Substitutions in a minibinder directed at a glutamine cyclotransferase from Chitinophagaceae

Target sequence: MNIEFTNSVPEELRNEIVIISGKESVKWSNVEYLVLKDNDTIKKVLQIRFEAHCSPFKDAIIRDNLLAVGHQGHFYLYNFLENINVLVLQVDGYFGHFYINENLFYVTGSDSICCINEKGNLIWKNPNLGVDGILIKRFGDNKIYGSSECDPPSGWQDFVLDITTGKLIND

Starting binder sequence: NLFSSGGYDDYDEAAERLRRKILYTAEIIREEGVDNEDARRVLSDAEIVKRDPDALTFDQLLGAFAAIWDVIREELQ

Modelled complex:
């Protein structure tokens, strides 16, 4: 089973589209679709409704019965077995990336990291990590290693976080 | 921040911030001597921005922003 972003919807599935963005915004000018496929067979069509193009990044993965999607300003968790919107999270600024480590999701916004479990509960949030960009390099030794953009002249600065609390570790 | 929230306040302001990041990163690329496909894209877009700030579309500015991250990712590896 795999997940793909698409611009087209099969005719036979048009009345079975699932909106995963969770909120019905009266100010959505754009729609993007994902298809859940078993080999070449489309099993489900999902829709994201959004207003603005604020991120060049998007990503989607399947983990068990859970679909994780990062798109524009949001991160979504959707259970496609039970058809439940598990989480609709507006990230700070724009969606950067999400990372999976030991069944937890680490979602980056412009200057924040949210650690979220498979039930959509926030475990911790670091809300003030740089200014405008976060890259997680690796996980190891109960730590998160990465870099955040701290505006010129500081630029990109390395950080190390305690993985259980999300707090900076001073050496 | 690039934007005030997961949505938008002002495309023009966001575009200006993206232009500044492209120009700033291009200076770092030149100073450090980084030479890869993403770095070359950032340098090319910086020259376009210097000549005509409105020459790049917002989607092109976002693409250059993503290239910046790939430059930084390679520096971290």
């Amino acid at each position: 089973m795999n997940i793909e972003f698409t611009n087209s919807v099969p005719e036979e599935l048009r009345n079975e589209i699932v909106i995963i963005s969770g909120k019905e915004s009266v100010k959505w000018s754009n729609v993007e679709y994902l298809v859940l496929k078993d080999n070449d067979t489309i099993k489900k069509v999902l829709q994201i409704r959004f207003e603005a193009h604020c991120s060049p990044f998007k990503d989607a993965i399947i983990r068990d019965n859970l679909l994780a999607v990062g798109h524009q300003g949001h991160f979504y968790l959707y259970n496609f077995l039970e058809n439940i919107n598990v989480l609709v999270l507006q990230v700070d600024g724009y969606f950067g990336h999400f990372y999976i480590n030991e069944n937890l999701f680490y979602v980056t916004g412009s200057d924040s990291i949210c650690c979220i479990n498979e039930k959509g509960n926030l475990i911790w949030k670091n809300p003030n990590l740089g200014v405008d960009g976060i890259l997680i390099k690796r996980f190891g030794d109960n730590k998160i290693y990465g870099s955040s953009e701290c505006d010129p002249p500081s630029g990109w600065q390395d950080f190390v976080l305690d993985i259980t609390t999300g707090k900076l570790i001073n050496d | 921040n690039l934007f005030s929230s997961g949505g938008y306040d002002d495309y023009d302001e966001a575009a200006e911030r993206l232009r500044r990041k492209i120009l700033y990163t291009a200076e770092i690329i030149r100073e450090e001597g980084v030479d890869n496909e993403d770095a070359r894209r950032v340098l090319s877009d910086a020259e376009i921005v210097k000549r005509d700030p409105d020459a790049l579309t917002f989607d092109q500015l976002l693409g250059a922003f993503a290239a910046i991250w790939d430059v930084i990712r390679e520096e971290l590896q």

All structures and binding outcomes here come from computed predictions, not from measurements.

Design 1. With binder asparagine 1 changed to serine and phenylalanine 65 to tryptophan, binding is predicted to be enhanced. Residue 1, in the N-terminal loop, only grazes the target in either form. In helix 3, Phe65 packs on target Tyr94, whereas Trp65 hydrogen-bonds to it and packs on target Glu149. The larger ring and its NH donor plausibly explain the gain, although neither substitution is tested alone. Both carry forward into the incumbent, the best design so far.

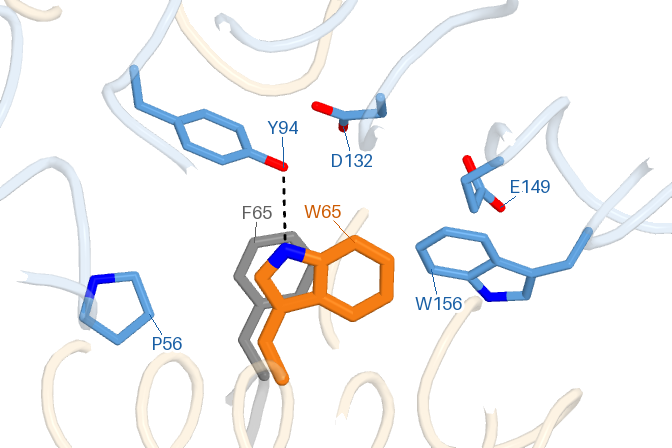
Phenylalanine 65 to tryptophan, with the old side chain gray, the new one orange, and target residues including Tyr94, Asp132 and Glu149 blue. In every panel, a dashed line is a polar contact in that particular model; the text counts only contacts that most of the models share.

Design 2. The variant combining arginine 20 to tyrosine with isoleucine 72 to valine has a higher predicted affinity than the incumbent. In helix 1, Tyr20 packs on target Pro152, which arginine only brushes. In helix 3, Val72 keeps isoleucine's contact with target Trp156 and adds Leu135, while binder Trp69 gains target Gly96. Closer nonpolar packing may be responsible, but the credit cannot be divided. Both substitutions are kept.

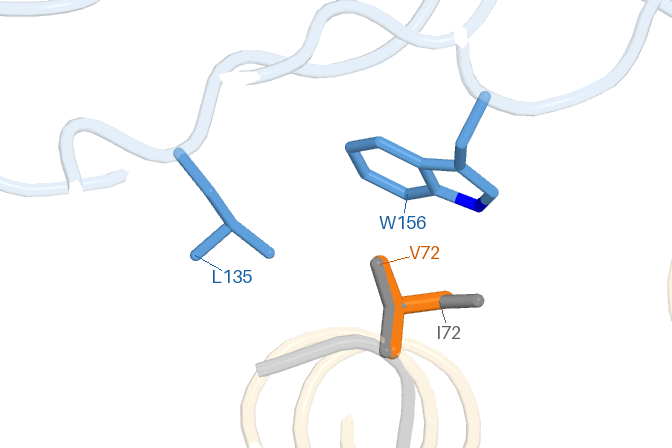
Isoleucine 72 to valine, with target Leu135 and Trp156.

Design 3. According to the model, tryptophan 69 to arginine likely diminishes binding. From helix 3, Trp69 packs on target Phe57, Tyr94, Gly96, His97, Gly133, Ile134, Leu135 and Trp156. Arginine retains Phe57, His97 and Leu135 and hydrogen-bonds to the Gly96 backbone, but loses the rest, and the binder adopts a different pose. A flexible, charged chain seems a poor replacement for a ring on this largely nonpolar surface. Trp69 stays.

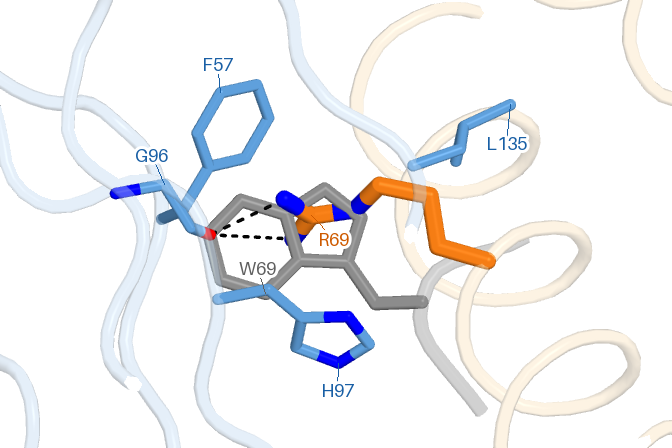
Tryptophan 69 to arginine, with the old binder superposed on the new pose beside target Phe57, Gly96, His97 and Leu135.

Design 4. With serine 5 changed to aspartate, binding is expected to be roughly maintained. This loop residue gives up a backbone hydrogen bond to target Gln90 and now only skims Gln90 and Gly93. Binder Tyr8 gains packing on target Ala52, while binder Arg73 loses target His97 and Leu135. These changes may offset one another or simply matter little. The incumbent is unchanged.

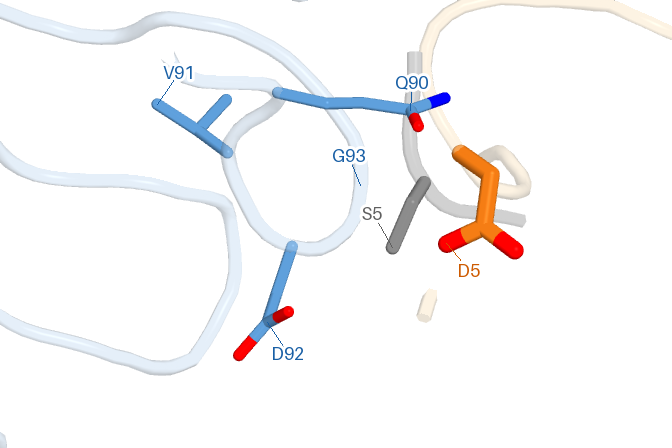
Serine 5 to aspartate, with target Gln90, Val91, Asp92 and Gly93.

Design 5. The tryptophan 69 to leucine variant has a far lower predicted affinity than the incumbent. The model cannot place this binder reliably, so no new contacts can be described. Hydrophobicity alone appears insufficient, perhaps because a branched aliphatic chain cannot span target Phe57 and Trp156 as a flat ring does. The substitution is discarded.

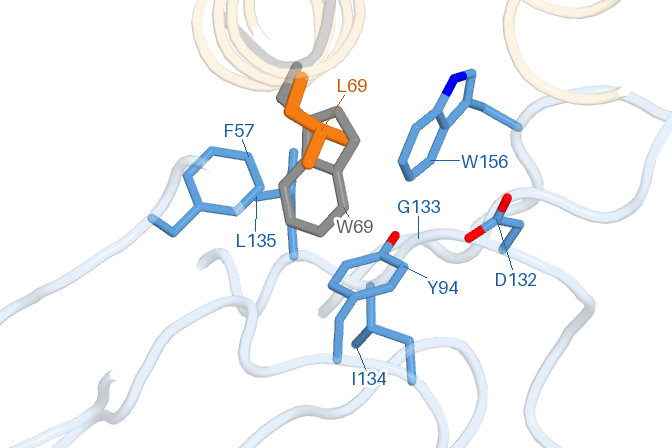
Tryptophan 69 to leucine, with target residues including Phe57, Tyr94, Leu135 and Trp156.

Design 6. In the model, arginine 17 to histidine together with lysine 21 to serine sharply diminishes binding. In the incumbent, both helix 1 residues form salt bridges with target Asp132 and Asp151, and Lys21 also pairs with Glu149. His17 instead hydrogen-bonds to Asp132 and packs on Pro152, while Ser21 scarcely reaches Pro153. Binder Tyr20 moves from target Pro152 to Pro153, and binder Tyr24 loses its Pro152 packing and its hydrogen bond to the Pro153 backbone. Removing positive charge opposite an acidic patch is the likely cause, though the individual effects are unresolved. Neither substitution is kept.

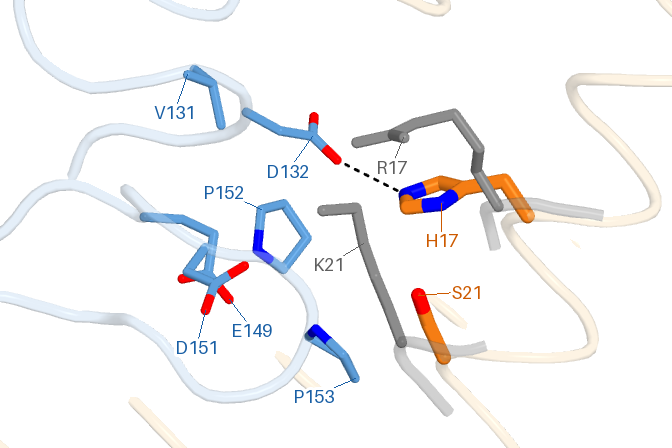
Arginine 17 to histidine and lysine 21 to serine, with target residues including Asp132, Glu149, Asp151, Pro152 and Pro153.

Design 7. With tryptophan 69 changed to phenylalanine, predicted binding is enhanced. Phe69 still packs on target Phe57, His97, Gly133, Leu135 and Trp156, but gives up Tyr94, Gly96 and Ile134, and binder Trp65 loses target Glu149. These losses do not explain the gain. Possibly the smaller ring fits more easily while preserving the aromatic face that arginine and leucine lack. This design becomes the incumbent.

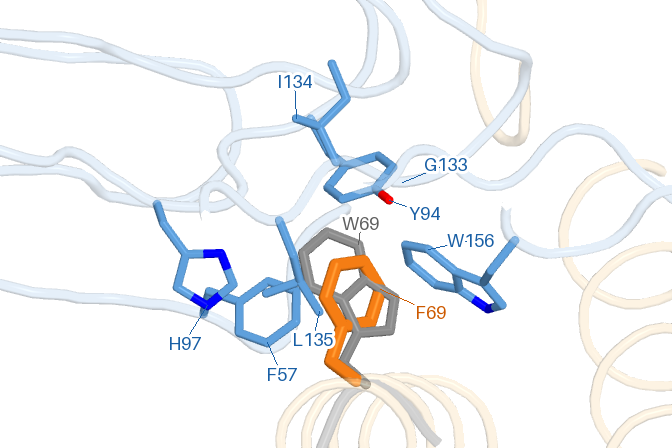
Tryptophan 69 to phenylalanine, with target residues including Phe57, His97, Gly133, Leu135 and Trp156.

Design 8. For the tyrosine 8 to lysine variant, computed affinity exceeds that of the incumbent. Neither side chain makes a lasting contact with the target from this helix 1 position. Elsewhere, binder Ser1 now packs on target Val131, and binder Trp65 regains target Glu149. The effect appears indirect, and the contacts do not reveal its mechanism. Lys8 is carried forward.

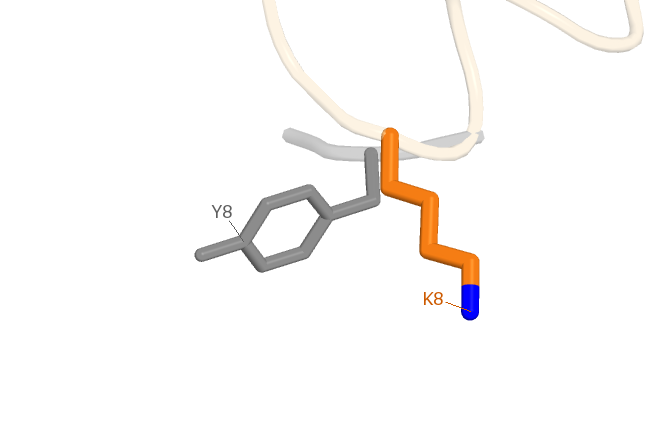
Tyrosine 8 to lysine, with no target residue near enough to be drawn.

Design 9. The model suggests that leucine 2 to aspartate weakens binding. Leu2 packs on target Tyr94 and Asp132 and makes a backbone hydrogen bond to Asp132, whereas Asp2 merely grazes target Lys27. Its neighbors also let go, Ser1 of target Val131 and Phe3 of target Cys54 and Gly93. New contacts from binder Tyr24 to target Gly155 and from binder Trp65 to target Tyr94 apparently do not compensate. Lost nonpolar packing and repulsion from Asp132 could both dislodge the loop. Leu2 stays.

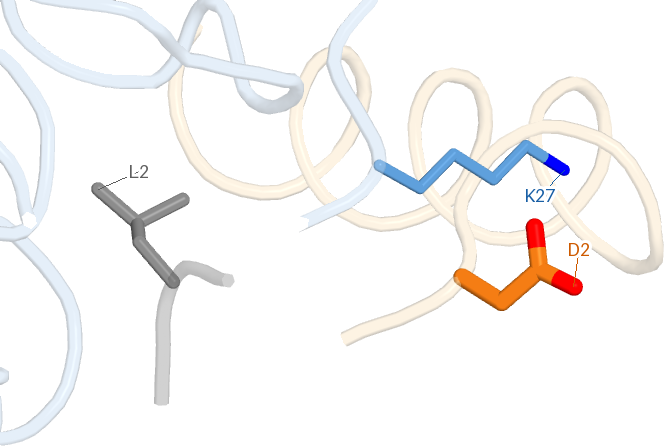
Leucine 2 to aspartate, with the old binder superposed on the new pose beside target Lys27.

Design 10. With serine 1 changed to glycine, modelled binding is about the same. Serine's packing on target Val131 gives way to faint contact with Val131 and Asp132, suggesting that this terminal side chain contributes little. The incumbent retains serine.

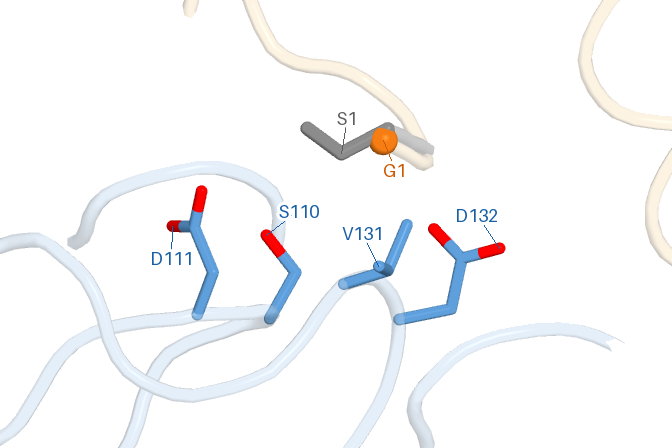
Serine 1 to glycine, with target Ser110, Asp111, Val131 and Asp132.

Design 11. The tyrosine 20 to valine variant roughly matches the incumbent in predicted affinity. The shorter valine hardly reaches target Pro152, on which tyrosine packs. Aromatic rings often sit well against proline, but this one seems dispensable, perhaps because binder Tyr24 also covers Pro152. Valine is not adopted.

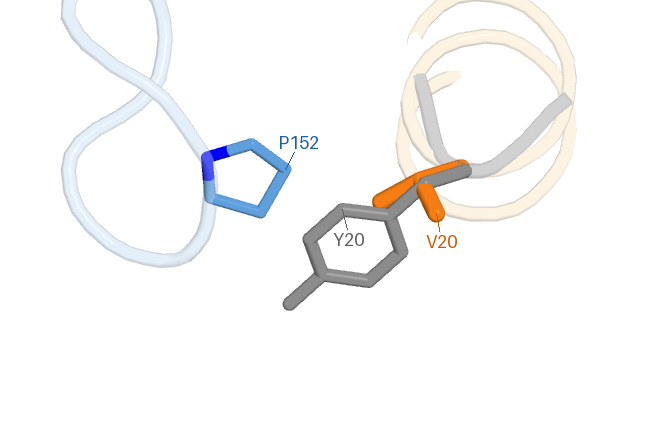
Tyrosine 20 to valine, with target Pro152.

Design 12. By the model's account, leucine 62 to phenylalanine combined with phenylalanine 69 to valine greatly diminishes binding. No dependable pose emerges. In the incumbent, Leu62 of helix 3 packs on target Cys54 and Pro56, where a ring might be too bulky. Losing the ring at 69 could also suffice, as the leucine variant suggests, so Phe62 cannot be judged separately. Both are discarded.

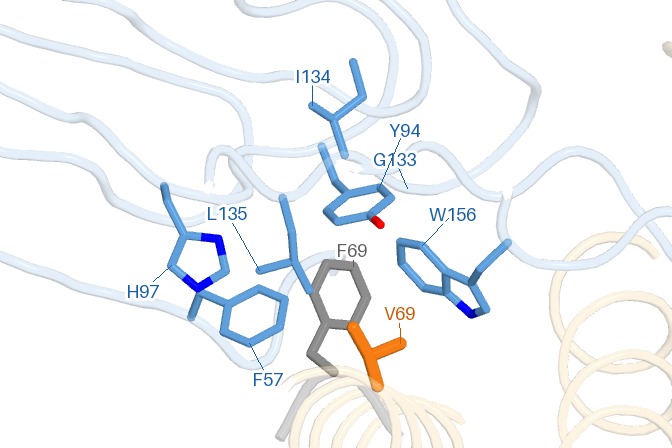
Phenylalanine 69 to valine, with the variant superposed on the earlier pose beside target residues including Phe57, His97, Leu135 and Trp156.

Design 13. With tryptophan 65 changed to valine, binding is predicted to be greatly reduced. Trp65 hydrogen-bonds to target Tyr94 and packs on Asp132 and Glu149, whereas valine holds no stable contact. Binder Ser1 also loses target Val131, Leu2 its hydrogen bond to target Asp132, and Lys21 its salt bridge with target Asp151. The large ring thus appears to support neighboring interactions as well as its own. Trp65 stays.

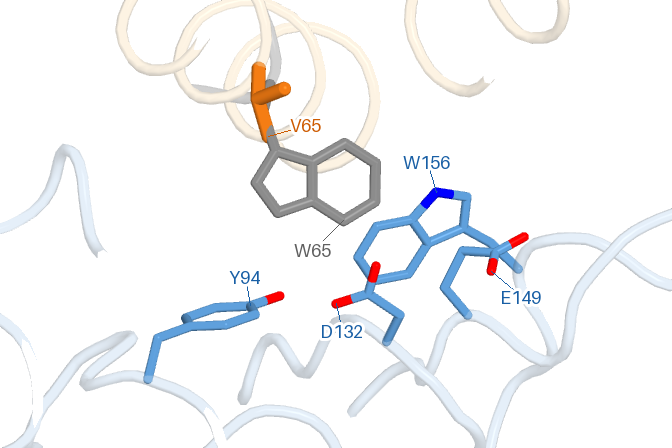
Tryptophan 65 to valine, with target Tyr94, Asp132, Glu149 and Trp156.

Design 14. The leucine 76 to phenylalanine variant has about the same computed affinity as the incumbent. At the end of helix 3, leucine packs on target Lys137, which phenylalanine touches only lightly. This peripheral contact seems to matter little, and leucine is retained.

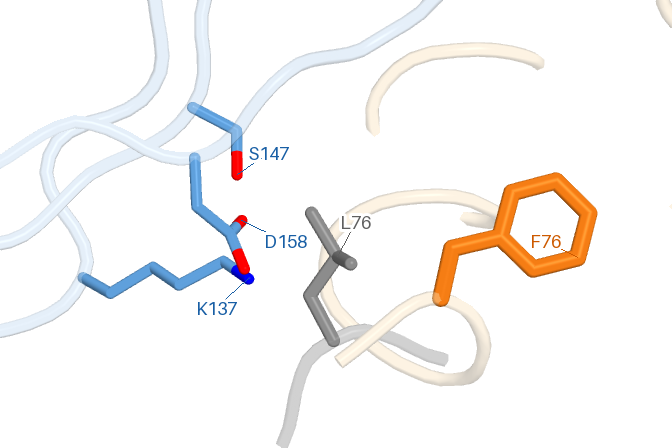
Leucine 76 to phenylalanine, with target Lys137, Ser147 and Asp158.

Design 15. The model indicates that serine 1 to phenylalanine together with phenylalanine 69 to valine severely weakens binding. Phe1 finds no steady partner, and Val69 keeps target His97 and Leu135 but loses Phe57, Gly133 and Trp156. The pose shifts, with binder Trp65 reaching target Phe57 and binder Lys21 bonding to the target Asp132 backbone, while binder Leu2 loses its packing on target Tyr94 and Asp132. The missing ring at 69 is the likelier cause, although valine is never tested there alone. Neither substitution is kept.

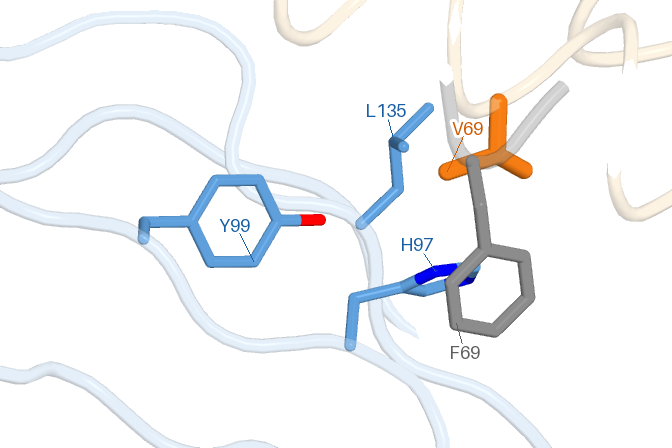
Phenylalanine 69 to valine, with the old binder superposed on the new pose beside target His97, Tyr99 and Leu135.

Design 16. With tyrosine 24 changed to glutamate and phenylalanine 69 to glutamine, predicted binding is much reduced. The model finds no trustworthy placement. Glutamate removes the ring that packs on target Pro152 and Pro153 and the hydroxyl available to the Pro153 backbone, and adds negative charge near the acidic patch. Glutamine offers a polar amide to a largely nonpolar site. Either could account for the loss, and the incumbent stands.

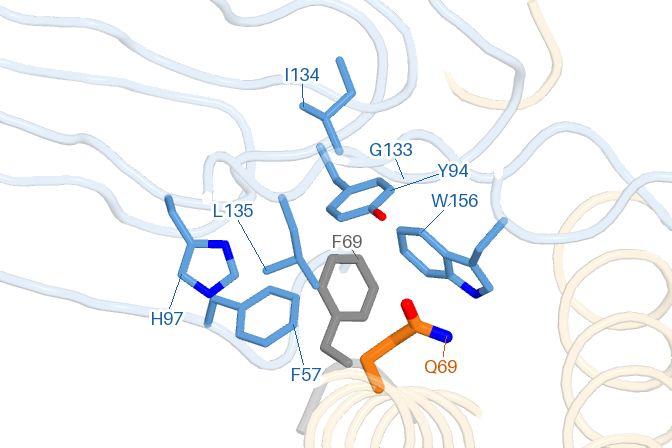
Phenylalanine 69 to glutamine, with the variant superposed on the earlier pose beside target residues including Phe57, His97, Leu135 and Trp156.

The best design overall is design 8, carrying Ser1, Lys8, Tyr20, Trp65, Phe69 and Val72. Its interface is modelled with confidence, and it is predicted to bind far better than the starting design.

Final binder sequence: SLFSSGGKDDYDEAAERLRYKILYTAEIIREEGVDNEDARRVLSDAEIVKRDPDALTFDQLLGAWAAIFDVVREELQ

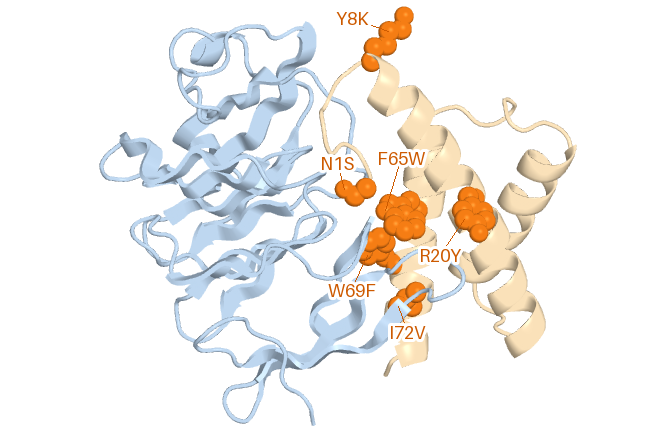
The final complex, with the target pale blue, the binder pale orange, and side chains that differ from the start as orange spheres.

For this target, the predictions favor a pair of aromatic anchors on binder helix 3. Position 69, facing target Phe57, His97, Leu135 and Trp156, does best with phenylalanine, followed by tryptophan. Position 65 favors tryptophan, which reaches target Tyr94, Asp132 and Glu149. Around these anchors, the favored design has nonpolar Leu62, Ala66 and Val72. On helix 1, it sets Arg17 and Lys21 against the target's acidic Asp132, Glu149 and Asp151, and Tyr24 against target Pro152 and Pro153, though these binder residues are varied only in combinations. The N-terminal loop favors leucine at position 2, and lysine is preferred to tyrosine at position 8 for unclear reasons.

Binder positions 1, 5, 20 and 76 tolerate the single substitutions tried. The predictions argue against a non-aromatic residue at 69, a small one at 65, an acidic one at 2, and removal of the positive charges at 17 and 21 together.